Engineer: The target is an ArsR family transcriptional regulator from Gammaproteobacteria.

Target sequence: MVATTHSLTDETNSVNREAVIQLLKAMANEHRLSILCSLRDGEVAVSELSRTLPLSQSALSQHLAWLRGQKLVTTRRQAQCIYYRLCDDKVSRIIQLLNQLYCEPEHGDASA

Starting minibinder sequence: SESFADFLEAFVEALEEEGSFEDFFEAFKERGKDFFIRFFNLDGEAAEELLDDFFEALKEFIQ

Here is the predicted structure of the unmutated complex.
Amino acid sequence: MVATTHSLTDETNSVNREAVIQLLKAMANEHRLSILCSLRDGEVAVSELSRTLPLSQSALSQHLAWLRGQKLVTTRRQAQCIYYRLCDDKVSRIIQLLNQLYCEPEHGDASA
Amino acid sequence: SESFADFLEAFVEALEEEGSFEDFFEAFKERGKDFFIRFFNLDGEAAEELLDDFFEALKEFIQ
């Protein structure tokens, strides 16, 4: 009874730390960060990611596969289309918070 | 100067070395503050506040 709770707590702490590590590793790669930023407002079709990001199709595929393997993104299939989304809204919150850190100083036309 | 990617790689390395999330945040706080001061041209109080917001968002992500 009580022992089960302690096991889950220990497992949760290890999983939680690893999840943060994987998110930070993704954000340290400029291409993967660009993908995550593209998903911050909701799901995006693979065809749209391919059209709007400055990545070859093979590079995009490799980065998406990596992000799926780290469980940072999930997919949904509808007919012939595959849509990507962030694994939960908390990742979106982190990306939006960091958008100011990464994007605005270099693109601050309106705010400067 | 240090890029955001370089900062995050150091962040990950430090996080992998620490035994708990809270110990990591305590140990890395000063370096994170220094980076935010330089990268965003903030004063120390503003940089510390932004860093605290970042750490809280990471904690919420893993809950």
């Amino acid at each position: 009874m009580v022992a089960t709770t302690h096991s889950l707590t220990d497992e949760t702490n290890s999983v939680n730390r690893e999840a943060v590590i994987q998110l930070l590793k993704a954000m340290a790669n400029e291409h993967r960060l660009s993908i995550l930023c593209s998903l911050r407002d909701g799901e995006v079709a693979v065809s749209e990611l391919s059209r709007t990001l400055p990545l070859s199709q093979s590079a995009l595929s490799q980065h998406l596969a990596w992000l799926r393997g780290q469980k940072l993104v999930t997919t949904r299939r509808q007919a012939q289309c595959i849509y990507y989304r962030l694994c939960d809204d908390k990742v979106s919150r982190i990306i939006q918070l960091l958008n100011q850190l990464y994007c605005e100083p270099e693109h601050g036309d309106a705010s400067a | 100067s240090e890029s955001f990617a370089d900062f995050l790689e150091a962040f990950v390395e430090a996080l992998e070395e620490e035994g708990s999330f809270e110990d990591f945040f305590e140990a890395f706080k000063e370096r994170g503050k220094d980076f935010f001061i330089r990268f965003f041209n903030l004063d120390g109080e503003a940089a510390e506040e932004l860093l605290d917001d970042f750490f809280e968002a990471l904690k919420e992500f893993i809950q």

Analyst: Every structure and binding effect discussed here is computed, not measured.

Engineer: What does I62A do, near the end of the binder's third helix?

Analyst: It is predicted to boost binding greatly. The starting design has no reliable placement on the target, whereas Ala62 rests against target Asn16 and makes a backbone hydrogen bond to it. A small side chain probably lets the backbone approach this target loop. The mutant becomes the reference, our basis for comparison.

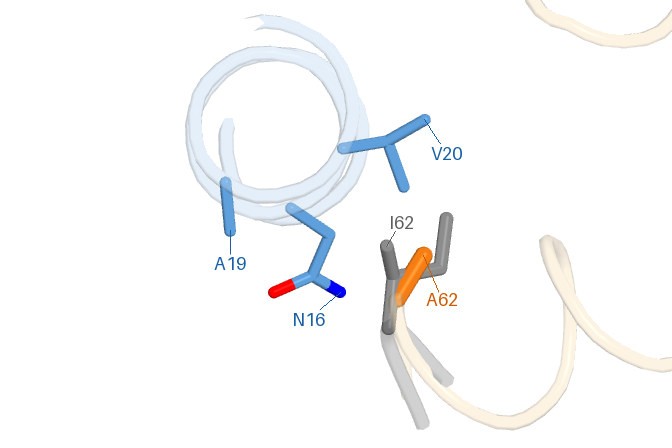
I62A near target Asn16, Ala19 and Val20, with the old side chain gray, the new one orange and target residues blue. Only one of the repeated predictions is pictured each time, with dashes for its possible hydrogen bonds; the text counts only contacts that most of the models share.

Engineer: What about V12A in helix 1, S20D in the following loop and D53E in helix 3?

Analyst: Computed binding goes up, and all three carry forward. Ala12 keeps valine's contact with target Leu24 but drops Lys25. Asp20 grazes target Arg17, a complementary charge, and Glu53 lies against target Leu97 as aspartate does. Elsewhere, binder Leu15 gains target Val20 and binder Phe61 gains target Leu72, while binder Glu18 loses a backbone hydrogen bond to target Arg17. The added hydrophobic packing may help, but no single mutation can take the credit.

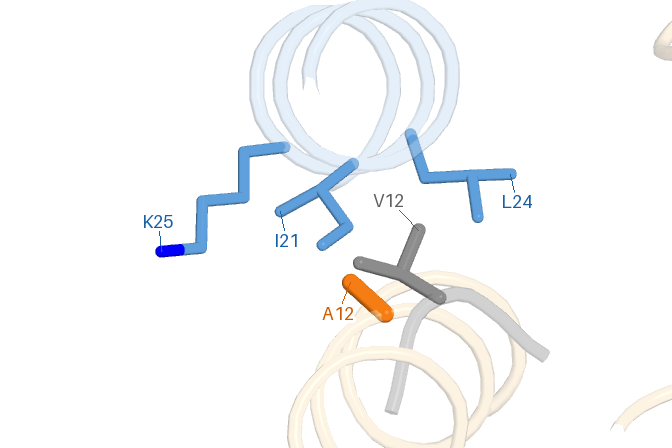
V12A beside target Ile21, Leu24 and Lys25.

Engineer: How does F21Y fare, in helix 2?

Analyst: It is predicted to be neutral, so the reference stays. Phe21 touches target Val15 and Val20, while tyrosine keeps only Val15. The position seems to tolerate a hydroxyl on its ring without profiting from it.

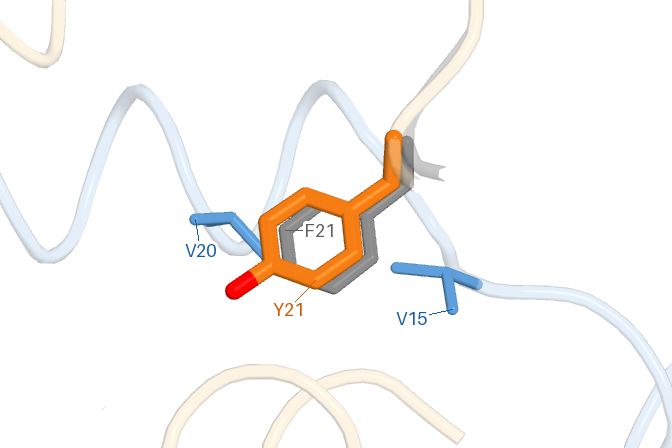
F21Y with target Val15 and Val20.

Engineer: Suppose we combine L8Q, F21M and L58M, one in each helix.

Analyst: That is predicted to destabilize the complex severely. Binder Leu8 sits against target Met27, Ala28 and Leu33, and glutamine retains only Ala28. Met21 exchanges the two target valines for Arg17, and Met58 keeps target Leu24 but trades Val20 for Ile94. Binder Glu60 also loses a salt bridge to target Arg93. A polar amide on a hydrophobic patch is a plausible cost, though its effect is not isolated.

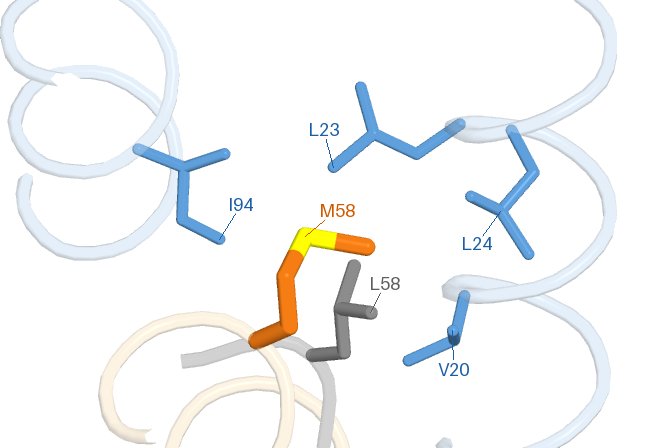
L58M among target Val20, Leu23, Leu24 and Ile94.

Engineer: What happens with F4Y and A12W in helix 1, plus G19D in the loop?

Analyst: Computed binding goes down, and the binder shifts on the target. Position 4 leaves target Leu98 and Tyr102 for Met27 and Ala28. Trp12 meets target Ile21 instead of Leu24, and Asp19 loses glycine's faint contact with target Arg17. Binder Ala5 also comes away from target Ala28 and Asn29. The bulkier side chains may prevent helix 1 from settling in its former place.

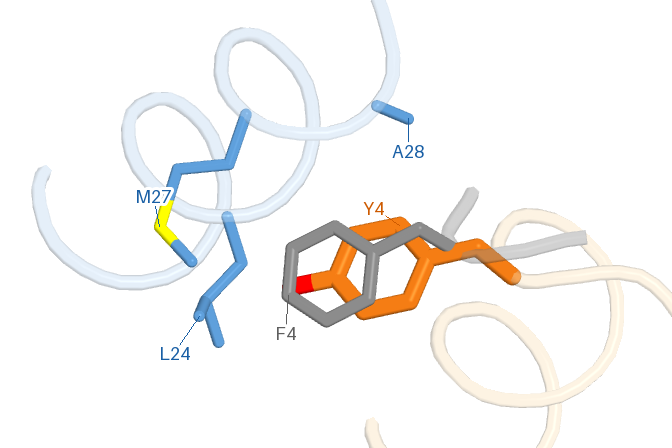
F4Y with target Leu24, Met27 and Ala28, the old binder laid onto the new pose.

Engineer: And F11Y in helix 1, with R38K and F39V in helix 2?

Analyst: The mutant is predicted to be strongly deleterious. Tyr11 still meets target Leu24, and position 38 has no lasting target contact either way. Val39, however, loses phenylalanine's contact with target Tyr102. That missing aromatic packing could matter, as could a hydroxyl in the nonpolar surroundings of position 11.

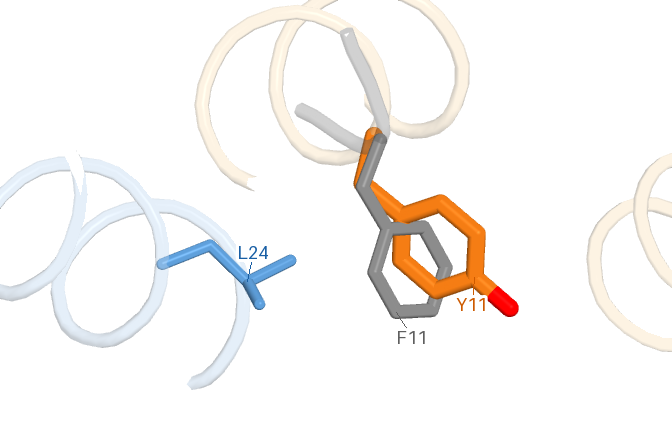
F11Y next to target Leu24.

Engineer: Take L8H, F36V and L58D, spread across the three helices.

Analyst: They are predicted to diminish binding drastically, and the binder can no longer be placed with confidence. In the reference, Leu8 covers target Met27, Ala28 and Leu33, Phe36 meets target Leu101, and Leu58 meets target Val20 and Leu24. These hydrophobic residues become polar, smaller and charged, respectively. Burying aspartate is usually costly, but any of them could contribute.

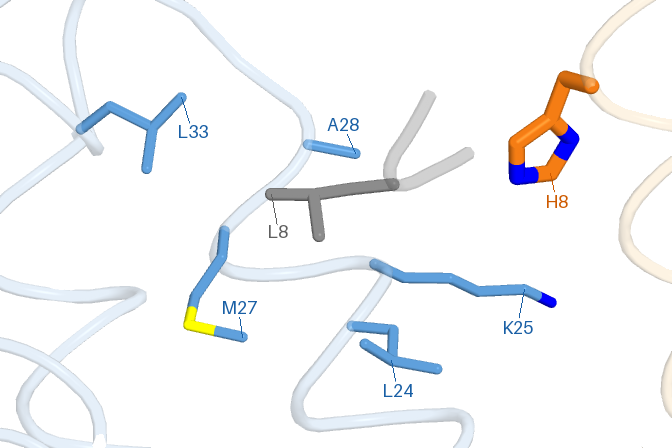
L8H near target Met27, Ala28 and Leu33, the mutant laid onto the earlier design's pose.

Engineer: What of S3G near the N terminus, E9D in helix 1 and A57V in helix 3?

Analyst: The combination is predicted to destabilize the complex. Gly3 gives up a marginal contact with target Glu30, and Asp9 brushes target Ala28 much as glutamate does. Val57 adds target Ile94 to alanine's contact with Arg93, yet binder Leu58 loses target Leu24 and binder Phe61 loses target Leu72. The branched valine may displace its neighbors, and both valine and aspartate suit helices less well than the residues they replace.

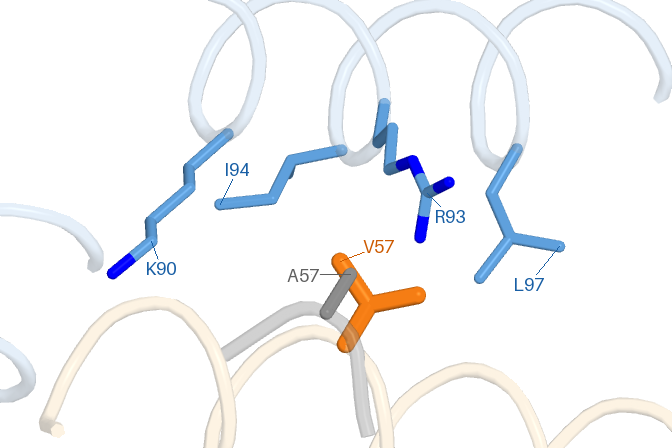
A57V facing target Lys90, Arg93, Ile94 and Leu97.

Engineer: How about L8W, with G19E and D20E in the loop?

Analyst: Computed binding goes down sharply. Trp8 keeps target Met27 and Ala28 and trades Leu33 for Leu24 and Leu98. Meanwhile, binder Phe4 loses that same Leu98, and binder Leu58 loses Leu24. Glu19 makes a backbone hydrogen bond to target Arg17, while Glu20 loses touch with it. Tryptophan may gain its contacts at its neighbors' expense, although the loop mutations could also hurt.

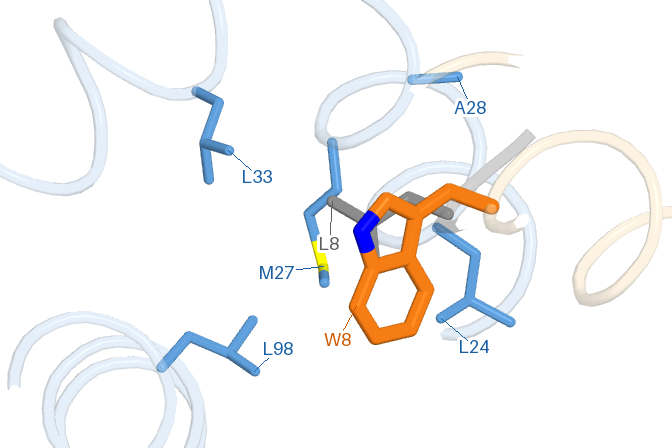
L8W among target Leu24, Met27, Ala28, Leu33 and Leu98.

Engineer: What do L15V in helix 1, G19Q in the loop and F40M in helix 2 give?

Analyst: They are predicted to diminish binding substantially. Val15 keeps target Ile21 and the backbone hydrogen bond to target Arg17, but loses leucine's packing against Arg17 and Val20. Met40 moves from target Leu101 to Tyr102 and Pro105. Gln19 adds a backbone hydrogen bond to Arg17, while binder Glu16 loses its salt bridge to target Lys25. New hydrogen bonding apparently cannot offset the losses.

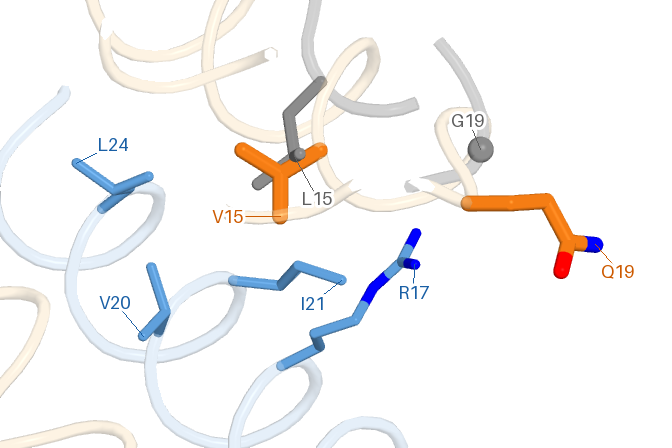
L15V and G19Q with target Arg17, Val20, Ile21 and Leu24.

Engineer: Consider S1Y at the N terminus, F21Y, and F61V in helix 3.

Analyst: This mutant is predicted to be highly deleterious. Position 1 stays off the target, and Tyr21 keeps target Val15 and Val20 and adds Arg17. Phe61 reaches target Leu23, Leu72, Val91 and Ile94, whereas valine loses Leu72 and Val91 and picks up Lys90. Since F21Y alone is predicted to be neutral, an underfilled pocket at position 61 is the likeliest cause.

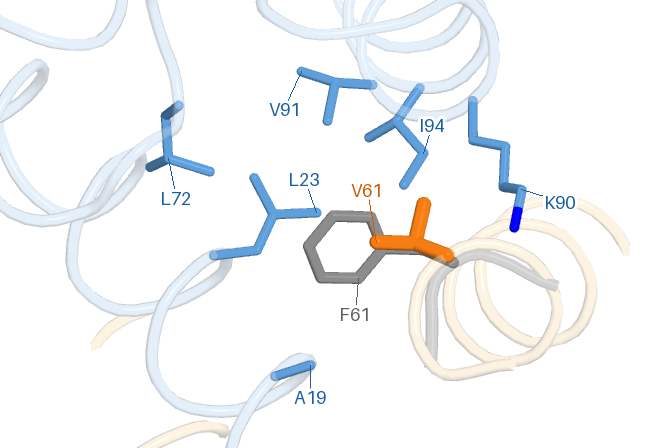
F61V among target Leu23, Leu72, Lys90, Val91 and Ile94.

Engineer: What follows from A12L and E16Y in helix 1, with A57I?

Analyst: A large drop in computed binding. Leu12 extends from target Leu24 to Ile21 and Lys25, and Ile57 from target Arg93 to Lys90 and Ile94. Tyr16 keeps target Ile21 but loses glutamate's salt bridge to Lys25 and backbone hydrogen bond to Arg17. Binder Leu15 also loses target Val20, and binder Phe61 loses target Leu72. Both the missing charge pair and crowding at the former alanines are plausible explanations.

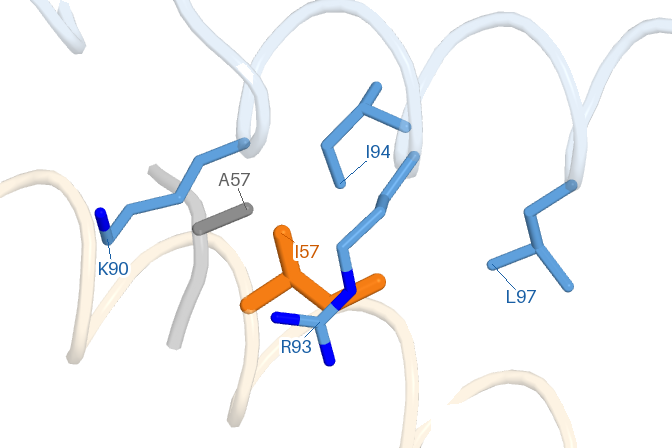
A57I beside target Lys90, Arg93, Ile94 and Leu97.

Engineer: What does F61L do alone?

Analyst: It is predicted to destabilize the complex markedly. Leucine keeps target Val91 and Ile94 but exchanges Leu23 and Leu72 for Val20 and Lys90. This mutation is isolated, so hydrophobicity alone seems insufficient here. As with valine, the pocket probably misses the size and flat shape of the ring.

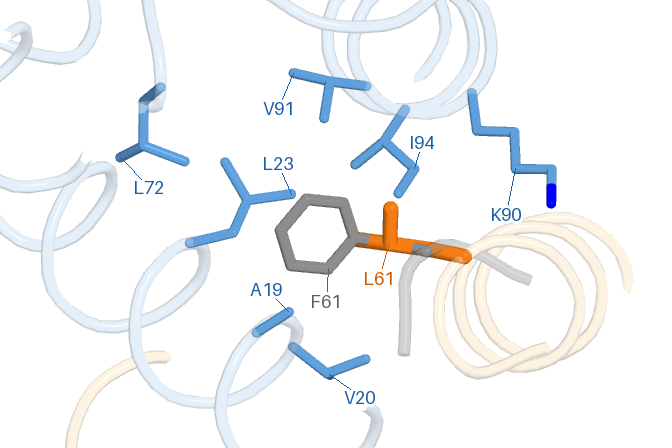
F61L with target Val20, Leu23, Leu72, Lys90, Val91 and Ile94.

Engineer: And F36Y alone, in helix 2?

Analyst: It is predicted to diminish binding. Either ring touches target Leu101, but with tyrosine, binder Leu58 loses target Leu24. The local contacts do not explain the result. The hydroxyl may be awkward to bury and disturb the packing between helices.

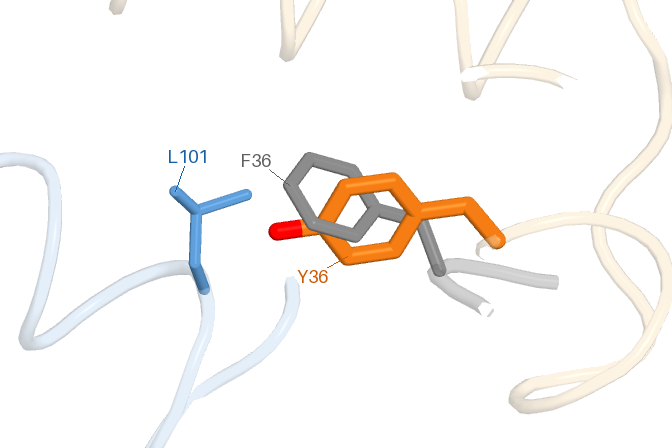
F36Y against target Leu101.

Engineer: How about F4L in helix 1, N41G in the loop after helix 2 and L50Q in helix 3?

Analyst: Together they are predicted to be beneficial, making this mutant the reference. Leu4 keeps target Tyr102 and swaps Leu98 for Leu33. Gln50 lies against target Leu101 as leucine does, and position 41 stays clear of the target. Leucine may fit better at position 4, glycine may ease the turn, and glutamine may suit a partly exposed site, but their contributions cannot be separated.

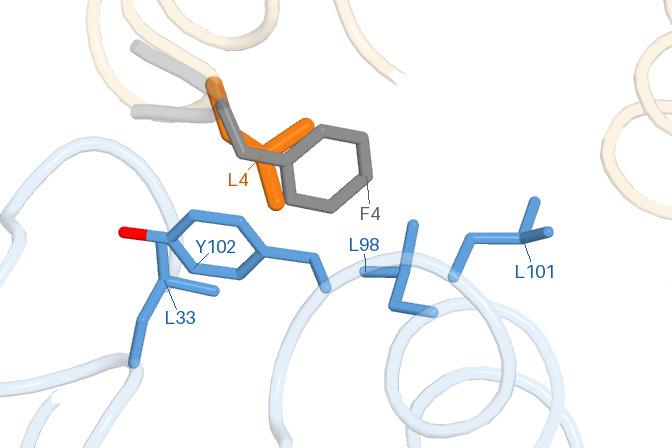
F4L among target Leu33, Leu98, Leu101 and Tyr102.

Engineer: What about reversing a charge in helix 1 with E9R?

Analyst: Computed binding is essentially unchanged, and the reference stands. Glu9 only skims target Lys25 and Ala28. Arginine hydrogen bonds to the backbone of Ala28, while binder Glu16 loses its backbone hydrogen bond to target Arg17. These changes may cancel, or this peripheral position may simply matter little.

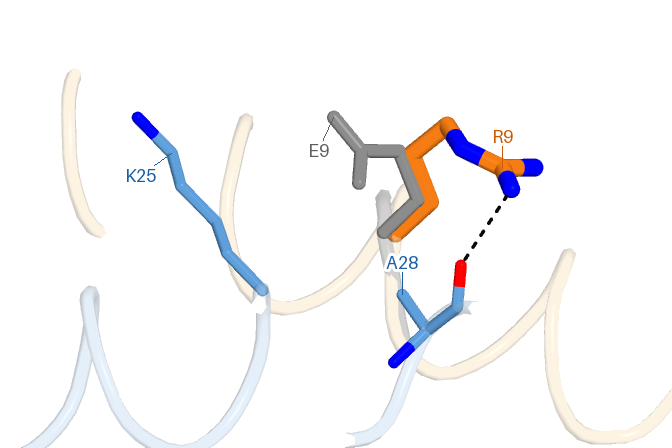
E9R near target Lys25 and Ala28.

Engineer: Now A5E, F21A and F54H, one per helix?

Analyst: They are predicted to be severely deleterious, leaving no dependable bound structure. In the reference, Ala5 fits against target Ala28 and Asn29, Phe21 against target Val15 and Val20, and Phe54 against target Leu98. The mutant adds bulk and charge at the first site, removes a ring at the second and makes the third polar. Any of these could undermine the interface or the binder's fold.

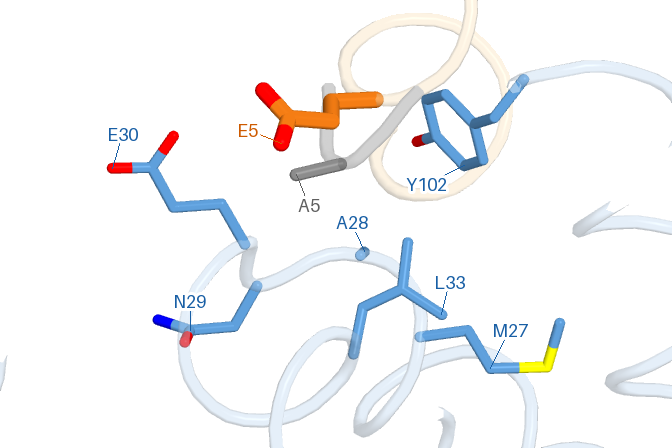
A5E near target Ala28, Asn29 and Glu30.

Engineer: What happens with A5Q in helix 1, and F54V and A62F in helix 3?

Analyst: Computed binding goes down steeply, and again the binder's placement is uncertain. Gln5 enlarges the residue facing target Ala28 and Asn29, while Val54 shortens the one reaching target Leu98. Phe62 puts a ring where alanine nestles against target Val15 and Asn16. Crowding and lost packing are both possible.

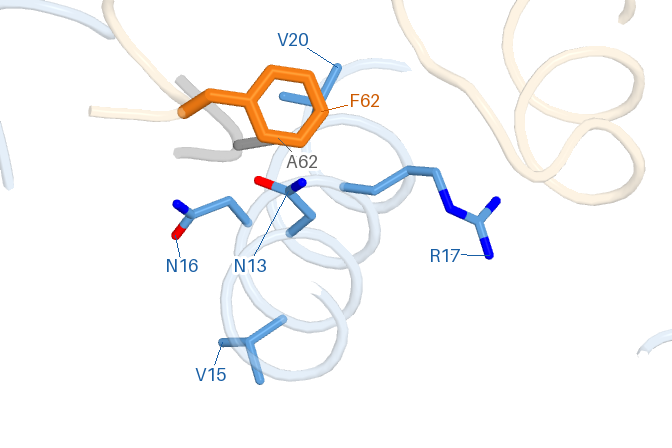
A62F by target Val15, Asn16, Arg17 and Val20.

Engineer: And A62I, restoring the starting residue?

Analyst: It is predicted to destabilize the complex. Isoleucine touches target Asn16 and Val20, but loses Val15 and alanine's backbone-to-backbone hydrogen bond with Asn16. Binder Phe21 and Lys59 also lose target Val15. This supports the inference that a small residue lets the binder close against that loop.

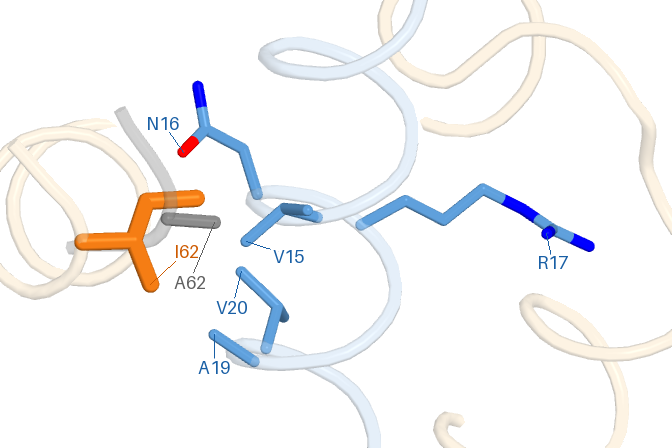
A62I with target Val15, Asn16 and Val20.

Engineer: Which design comes out best overall?

Analyst: The reference carrying F4L, V12A, S20D, N41G, L50Q, D53E and I62A. Its computed binding is far stronger than the starting design's, and its interface is predicted with confidence.

Final sequence: SESLADFLEAFAEALEEEGDFEDFFEAFKERGKDFFIRFFGLDGEAAEEQLDEFFEALKEFAQ

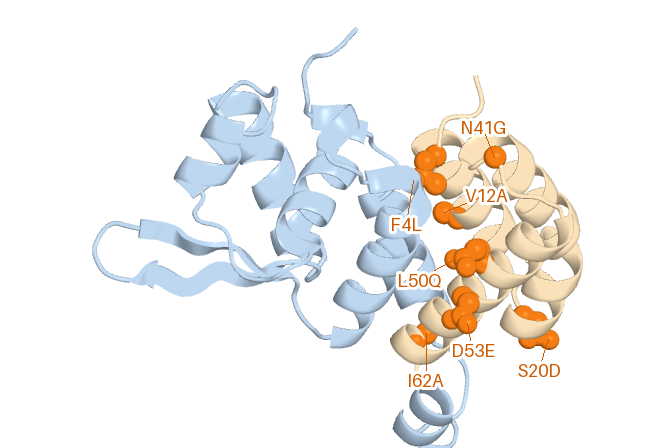
The final complex, with the target pale blue, the binder pale orange and side chains that differ from the start as orange spheres.

Engineer: What does this target want from a binder?

Analyst: The predictions favor a broad hydrophobic face with small residues at the close approaches. The clearest evidence is for binder Phe61, packed among target Leu23, Val91 and Ile94, and Ala62, whose backbone bonds to target Asn16. Phenylalanine is also preferred to tyrosine at binder position 36, against target Leu101.

Combined mutations give less certain support for the rest. Binder Leu4 and Leu8 cover target Leu33, Leu15 and Leu58 meet target Val20, and Phe11 meets target Leu24. Binder Phe39, Phe40 and Phe54 cover the target's Leu98, Leu101 and Tyr102 patch. Alanine appears suited to binder positions 5, 12 and 57, and glutamate to 16, within reach of target Lys25. Binder position 9 tolerates either charge, and 21 accepts phenylalanine or tyrosine.

The predictions argue against shrinking the aromatic anchors, putting polar groups in the hydrophobic center, or enlarging the alanines just to gain contacts.